# Side-chain changes in a nanobody against a beta-soluble NSF attachment protein-like target

A single lysine on the helical surface of the target, a beta-soluble NSF attachment protein-like sequence from Euteleostomi, meets the starting nanobody in two ways. Its charge pairs with an aspartate of CDR2, while nonpolar side chains of that loop gather around it.

Target sequence: EDACEIYARAANMFKMAKNWSAAGNAFCQAARLHMQLQNKLDSATSFVDAGNAFKKADPQEAINCLNQAIDIYTDMVSLQPRSGAGMSPQP

Starting nanobody: EVQLVESGGGLVQAGGSLRLSCAASGSVSKFELAGWYRQAPGKQRVVVASIFDYDFPVYSNSVKGRFTISRDNAKNTVYLQMNSLKPEDTAVYYCWLLLKKQNAYWGQGTQVTVSS

Backbone model:
């Protein structure tokens, strides 16, 4: 938890210094730590932040980060019958 | 609440083109990220294109040069222009968008089938 905050602050410092690869790597580390702590939503959003940081410097790495985020978002949809990504159960 | 409706899929011959559309319901004038991912039978989901900050598109290497993502803010619609289609592009294509970090949405998908 404290380590997650440290990585997020480091990523923001790298963004201010325009070191986009370092910022992306720091967000990826935060995302991995969030996953270890079972905080799936925070993990997914950290991967999105990593993708945004990489978008100019390494577009394919940005795509890789978004792939991981999408997997997490879609996995968070519980294994409900007939429920899937982008679908809400309707009354 | 935001609902996304994909359209434009169908059957096309290799070398052909299709334009996918993703209409967002409501006044969705502000989102952080929009994109398209696809899932072929027996394969994992893979993002093919995303657009950051309304004007910064990023593409996977598998579709770069053939696909173009764009958006029309007046219509709250995101597009994927797919040219030079290959049988390997056959998949269900899903539009997704992120209003905030906690608000991810995606649609039901539209089938694209590319015959050889």
């Amino acid at each position: 938890e404290d380590a997650c905050e440290i990585y997020a602050r480091a990523a923001n410092m790298f963004k201010m210094a325009k070191n986009w690869s370092a910022a992306g790597n720091a967000f990826c580390q935060a995302a991995r730590l969030h996953m270890q702590l079972q905080n799936k939503l925070d993990s997914a959003t950290s991967f999105v932040d990593a993708g945004n940081a990489f978008k100019k410097a390494d577009p394919q790495e940005a795509i890789n980060c978004l792939n991981q985020a999408i997997d997490i978002y879609t996995d968070m949809v519980s294994l409900q019958p007939r429920s899937g990504a982008g679908m809400s159960p309707q009354p | 609440e935001v609902q996304l409706v994909e359209s434009g899929g169908g059957l096309v011959q290799a070398g052909g083109s299709l334009r996918l559309s993703c209409a967002a319901s409501g006044s969705v004038s502000k989102f952080e990220l929009a994109g398209w991912y696809r899932q072929a039978p027996g394969k994992q989901r893979v993002v093919v294109a995303s657009i950051f900050d309304y004007d910064f598109p990023v593409y996977s290497n598998s579709v770069k040069g053939r696909f173009t993502i764009s958006r029309d803010n007046a219509k709250n619609t995101v597009y994927l222009q797919m040219n030079s289609l290959k049988p390997e592009d056959t998949a269900v294509y899903y539009c997704w968008l992120l209003l905030k970090k906690q608000n991810a949405y995606w649609g039901q998908g539209t089938q694209v089938t590319v015959s050889s």

All structures and effects on binding are a prediction model's estimates, presumably reasonable but not measured. Numbering runs sequentially along each chain and follows no antibody scheme.

That lysine is target Lys55. Nearby, the binder's framework covers target Ile63, Leu66 and Ile70, and CDR3 reaches target Val48, Asp49 and Tyr73. Each design makes one change to the parent sequence, meaning the best binder sequence so far.

## Phe52Gly

Changing binder Phe52, in CDR2, to glycine is predicted to weaken binding greatly. The phenyl ring lies against target Gly51, Asn52, Lys55 and Leu66, whereas glycine only grazes Lys55. The pose shifts, and binder Leu33 and Phe56 lose contact with target Leu66 and Lys55, respectively. A new salt bridge from binder Asp55 to target Lys55 apparently cannot compensate.

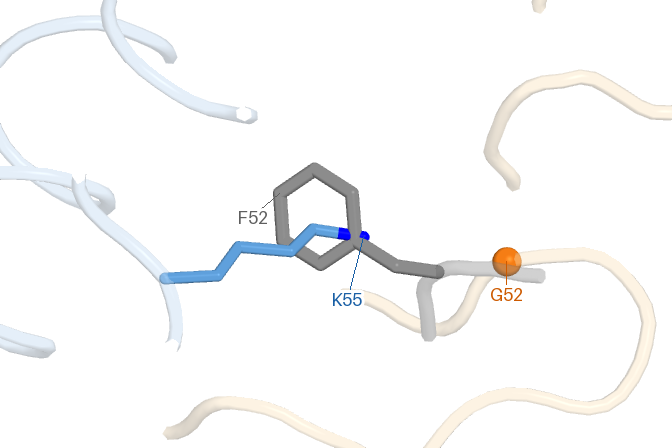
Phe52Gly beside target Lys55, with the old binder laid onto the new pose, the old side chain in gray, the new residue in orange and the target in blue. In every panel, a dashed line is a polar contact in that particular model; only those that persist from model to model count as bonds in the text.

## Phe52Leu

Leucine at binder position 52 sharply reduces predicted binding. The nanobody can no longer be placed with confidence, so its new contacts are unknown. Leucine is nonpolar but lacks a broad, flat face, which suggests that hydrophobicity alone is insufficient here.

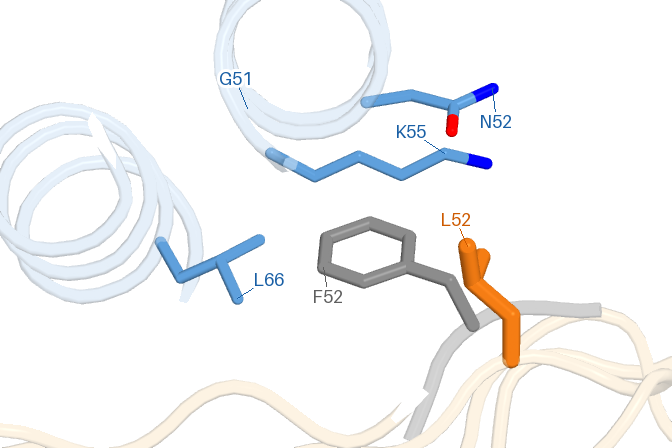
Phe52Leu laid onto the parent's pose, with target Gly51, Asn52, Lys55 and Leu66.

## Phe56Val

With Phe56Val, also in CDR2, predicted binding is greatly reduced. The binder's phenylalanine rests against target Lys55 and Lys56, and the valine design has no dependable pose. A short, branched side chain may be unable to reach the hydrocarbon stems of these lysines.

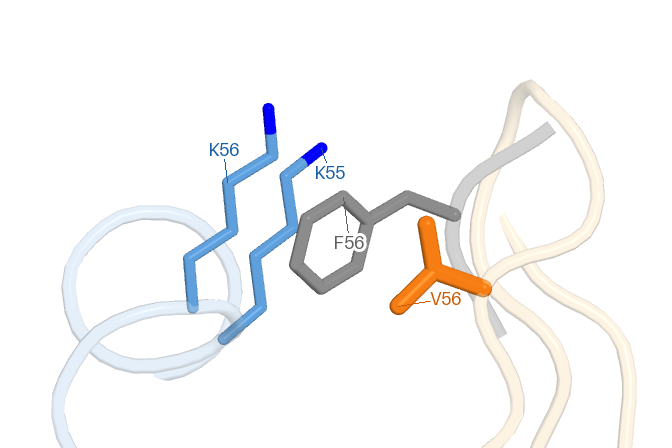
Phe56Val with target Lys55 and Lys56.

## Phe52Asn

An asparagine in place of binder Phe52 is predicted to weaken binding severely. No reliable arrangement of the complex emerges. A small polar amide is presumably a poor substitute for the ring beside target Gly51 and Leu66, since burying it costs hydrogen bonds to water.

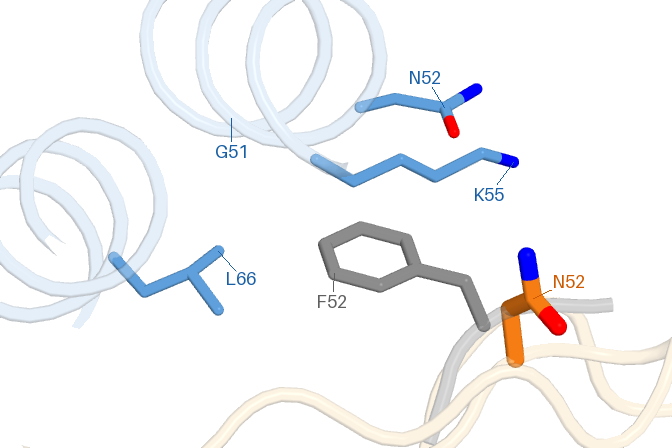
Phe52Asn superimposed on the parent's pose, beside the target's Gly51, Asn52, Lys55 and Leu66.

## Leu33Val

Shortening binder Leu33, in CDR1, to valine leaves predicted binding essentially unchanged. Contact with target Leu66 gives way to a marginal approach to target Val48, so the original contact seems to contribute little. The parent sequence keeps leucine.

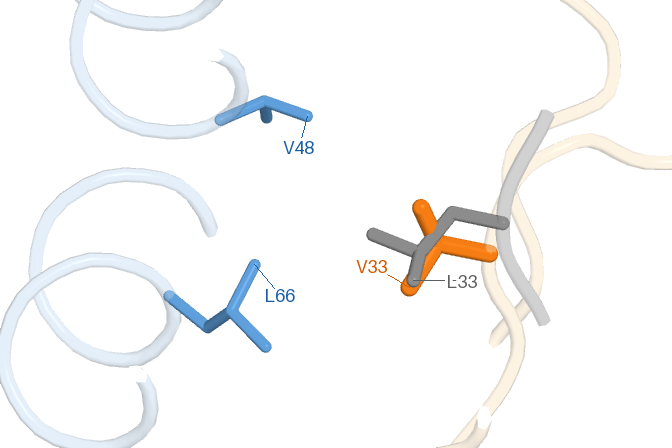
Leu33Val with target Val48 and Leu66.

## Phe52Glu

Predicted binding is reduced when binder Phe52 becomes glutamate. In a shifted pose, the new side chain lies along target Lys55 and forms a salt bridge with it, but contacts with target Gly51, Asn52 and Leu66 disappear. The charge pair may repay part of the lost packing, which would explain a milder penalty than with glycine, leucine or asparagine.

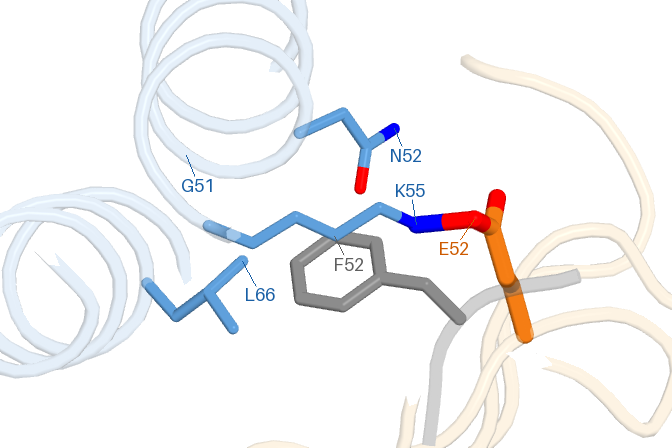
Phe52Glu with target Gly51, Asn52, Lys55 and Leu66.

## Phe52His

Histidine at binder position 52 is predicted to weaken binding markedly. The pose is too uncertain for contacts to be read. Histidine is aromatic, but its ring is smaller and more polar than phenylalanine's, so aromaticity alone also appears insufficient.

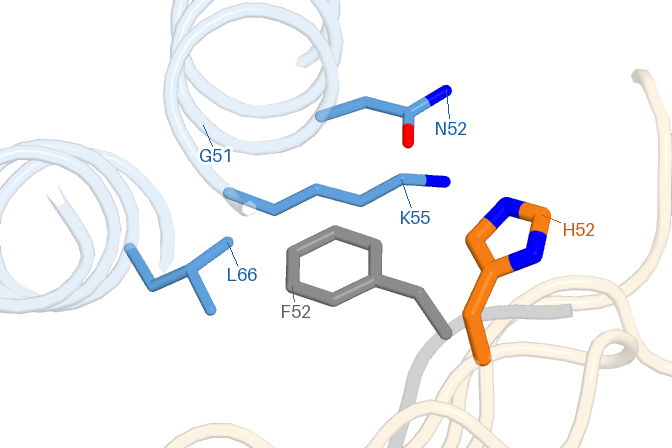
Phe52His laid onto the parent's pose, among target Gly51, Asn52, Lys55 and Leu66.

## Phe52Trp

Tryptophan at binder position 52 is predicted to strengthen binding. The indole keeps the contacts with target Gly51, Asn52, Lys55 and Leu66 and extends to Val48. Because target Gly51 has no side chain, it plausibly leaves a shallow hollow on the helix that a larger, mostly nonpolar ring fills more completely. This design becomes the parent sequence.

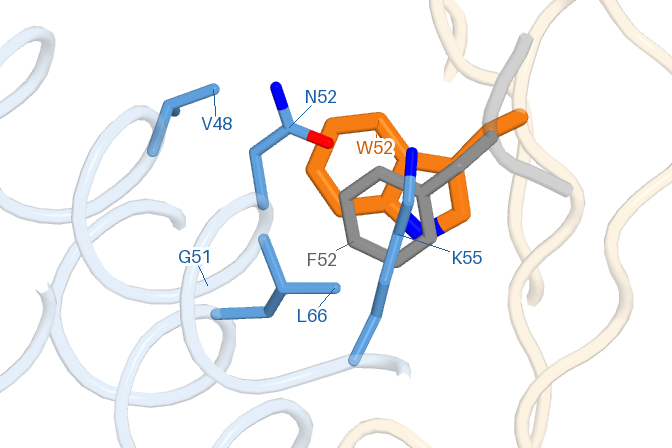
Phe52Trp with target Val48, Gly51, Asn52, Lys55 and Leu66.

## Lys101Asp

Reversing a CDR3 charge through Lys101Asp greatly reduces predicted binding. In the parent sequence, binder Lys101 touches target Thr45 and Asp49, forms a salt bridge with Asp49 and makes a backbone hydrogen bond with target Tyr73. The aspartate design has no trustworthy pose, perhaps because repulsion replaces the attraction to Asp49.

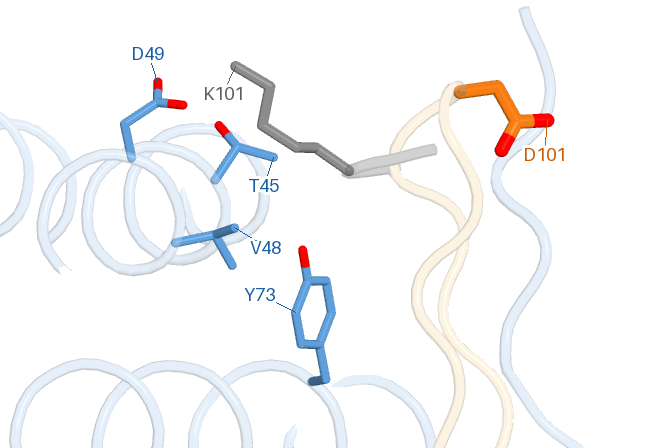
Lys101Asp superimposed on the parent's pose, with target Thr45, Val48, Asp49 and Tyr73.

## Val58Ala

The CDR2 change Val58Ala is predicted to weaken binding. Valine sits against target Lys55, Pro59 and Ile63, while alanine only brushes the latter two. Binder Ser60 also loses contact with target Ile63. Removing two methyl groups probably leaves this nonpolar patch underfilled.

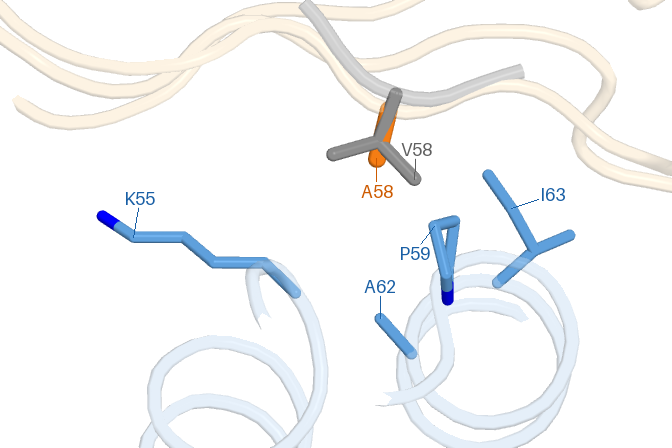
Val58Ala with target Lys55, Pro59, Ala62 and Ile63.

## Phe56Lys

When binder Phe56 becomes lysine, predicted binding is sharply reduced. The complex cannot be modelled reliably. The change would put a positive charge where the ring meets target Lys55 and Lys56, making repulsion a likely cause.

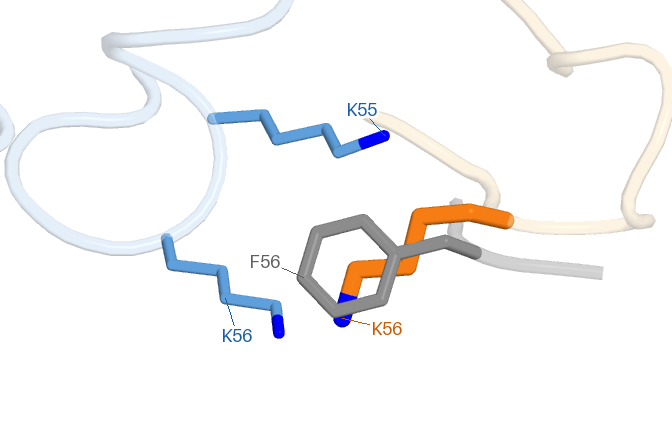
Phe56Lys with the target's Lys55 and Lys56.

## Lys101Leu

Replacing binder Lys101 with leucine is predicted to weaken binding greatly. Again the nanobody's placement is uncertain. Leucine offers hydrocarbon surface but cannot pair with target Asp49. Taken with the aspartate design, this suggests that losing lysine's charge or reach is costly even without added repulsion.

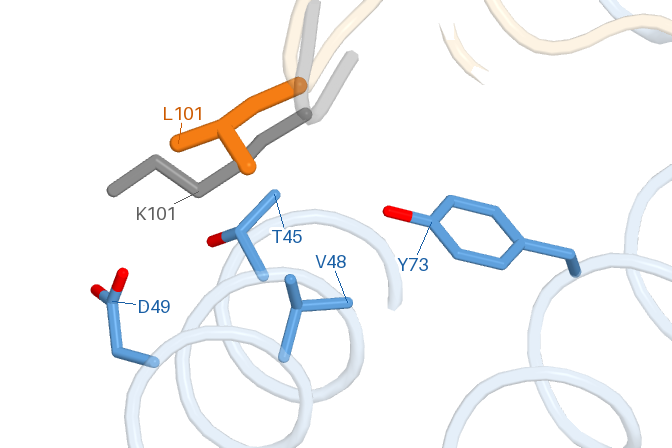
Lys101Leu laid onto the parent's pose, with target Thr45, Val48, Asp49 and Tyr73.

## Phe56Ile

Predicted binding is about unchanged with isoleucine at binder position 56. It retains contact with target Lys56 but not Lys55, which instead gains a salt bridge from binder Asp55. Binder Leu33 parts from target Leu66, and binder Trp52 from target Val48. These gains and losses may cancel, although the contacts do not explain why isoleucine fares so much better than the similar valine, tried on an earlier parent sequence. Phe56 is retained.

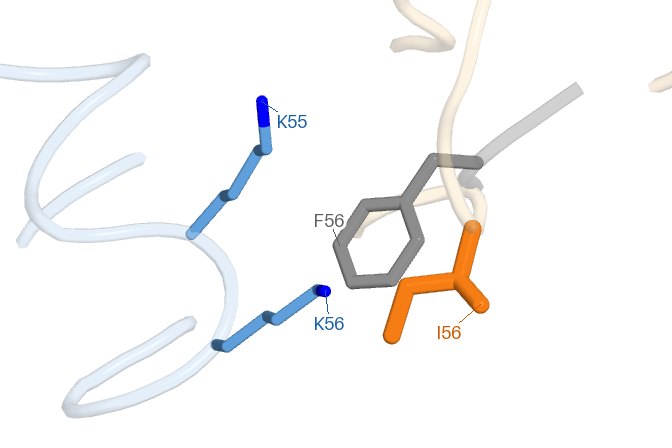
Phe56Ile with target Lys55 and Lys56.

## Ala104Tyr

With Ala104Tyr, in CDR3, predicted binding is improved. Alanine touches only target Tyr73, whereas tyrosine spans Ile70, Tyr73 and Thr74 and hydrogen bonds to Thr74.

The framework contacts adjust as well. Binder Arg45 gives up its own hydrogen bond to target Thr74, gaining a salt bridge with target Asp75 and a backbone hydrogen bond with target Asn67. Binder Val47 picks up target Ile70, while it and binder Trp96 leave target Leu66. The benefit may come from both the added ring and this rearrangement. Tyr104 joins Trp52 in the parent sequence.

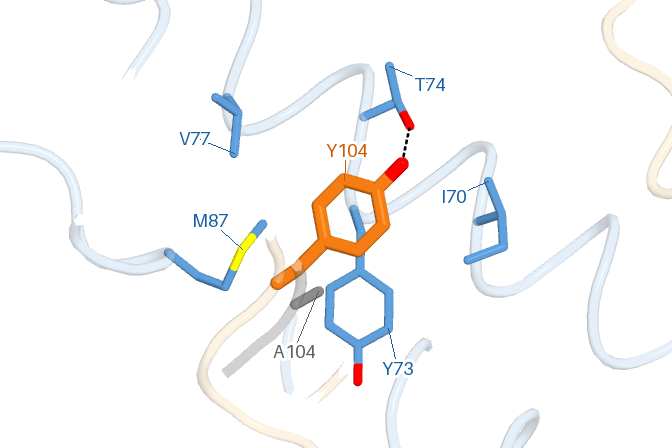
Ala104Tyr with target Ile70, Tyr73, Thr74, Val77 and Met87.

## Tyr104Ile

Exchanging binder Tyr104 for isoleucine reduces predicted binding. Isoleucine keeps target Tyr73 and meets target Met87, with a hydrogen bond between their backbones, but it loses target Ile70 and Thr74. The framework contacts partly revert, and binder Leu33 and Leu98 separate from target Leu66 and Tyr73, respectively. Contact with the loop carrying Met87 seems a poor trade for tyrosine's coverage of the helix.

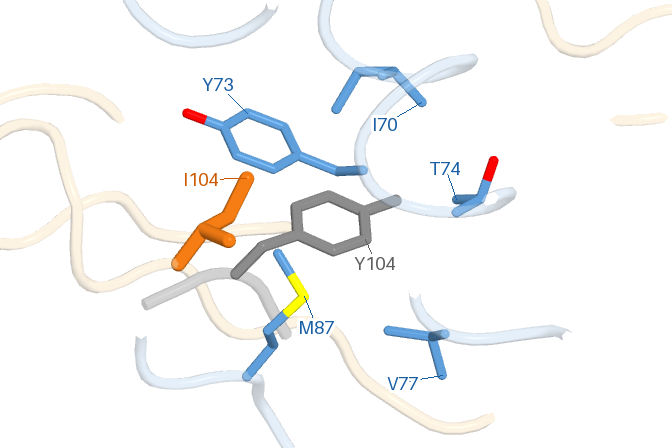
Tyr104Ile with target Ile70, Tyr73, Thr74, Val77 and Met87.

## Phe56Asp

An aspartate in place of binder Phe56 is predicted to weaken binding. It touches target Lys55, loses target Lys56 and forms a salt bridge with neither. Binder Val47 regains target Leu66 as binder Leu33 loses it, and binder Arg45 drops its bonds to target Asn67 and Asp75. Opposite charge alone apparently does not replace nonpolar packing against these lysines.

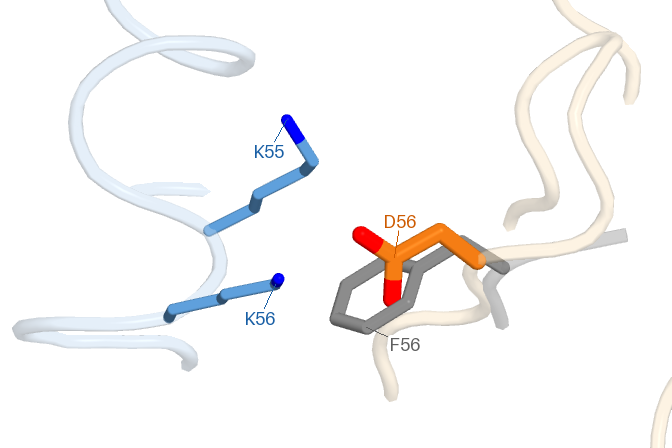
Phe56Asp with target Lys55 and Lys56.

## The resulting nanobody

The best design overall carries Phe52Trp and Ala104Tyr. Its predicted binding is improved over the starting nanobody, and its interface is modelled with moderate confidence.

Final sequence: EVQLVESGGGLVQAGGSLRLSCAASGSVSKFELAGWYRQAPGKQRVVVASIWDYDFPVYSNSVKGRFTISRDNAKNTVYLQMNSLKPEDTAVYYCWLLLKKQNYYWGQGTQVTVSS

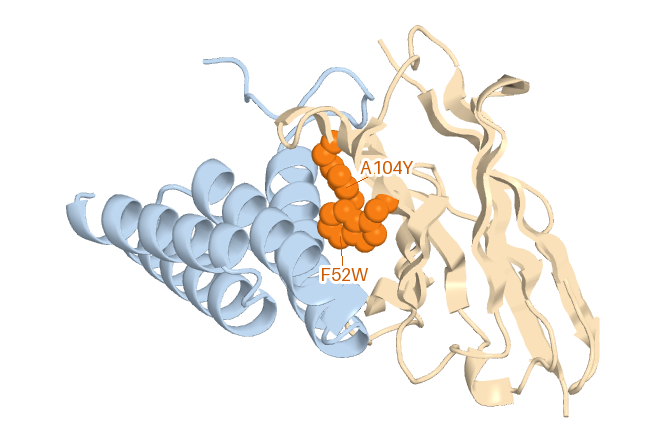
The whole final complex, with the target in pale blue, the binder in pale orange and the side chains from Phe52Trp and Ala104Tyr as orange spheres.

## What this target wants from a binder

The predictions favor large aromatic side chains at two binder positions. Tryptophan at 52 covers the surface around target Gly51, from Val48 to Lys55 and Leu66. Tyrosine at 104 lies across target Ile70, Tyr73 and Thr74 and adds a hydrogen bond. The predictions also favor keeping binder Lys101 opposite target Asp49, binder Val58 against target Pro59 and Ile63, and phenylalanine or isoleucine at binder position 56 beside target Lys56. Binder position 33 tolerates leucine or valine. Framework residues Arg45 and Val47 contribute modelled contacts, but their importance is untested.

The changes to avoid, by the same predictions, are smaller or more polar residues at binder position 52, valine or a charged residue at 56, alanine at 58, loss of the lysine at 101, and alanine or isoleucine at 104. Around the target's lysines, well-fitted nonpolar packing is predicted to serve better than an acidic side chain put in its place.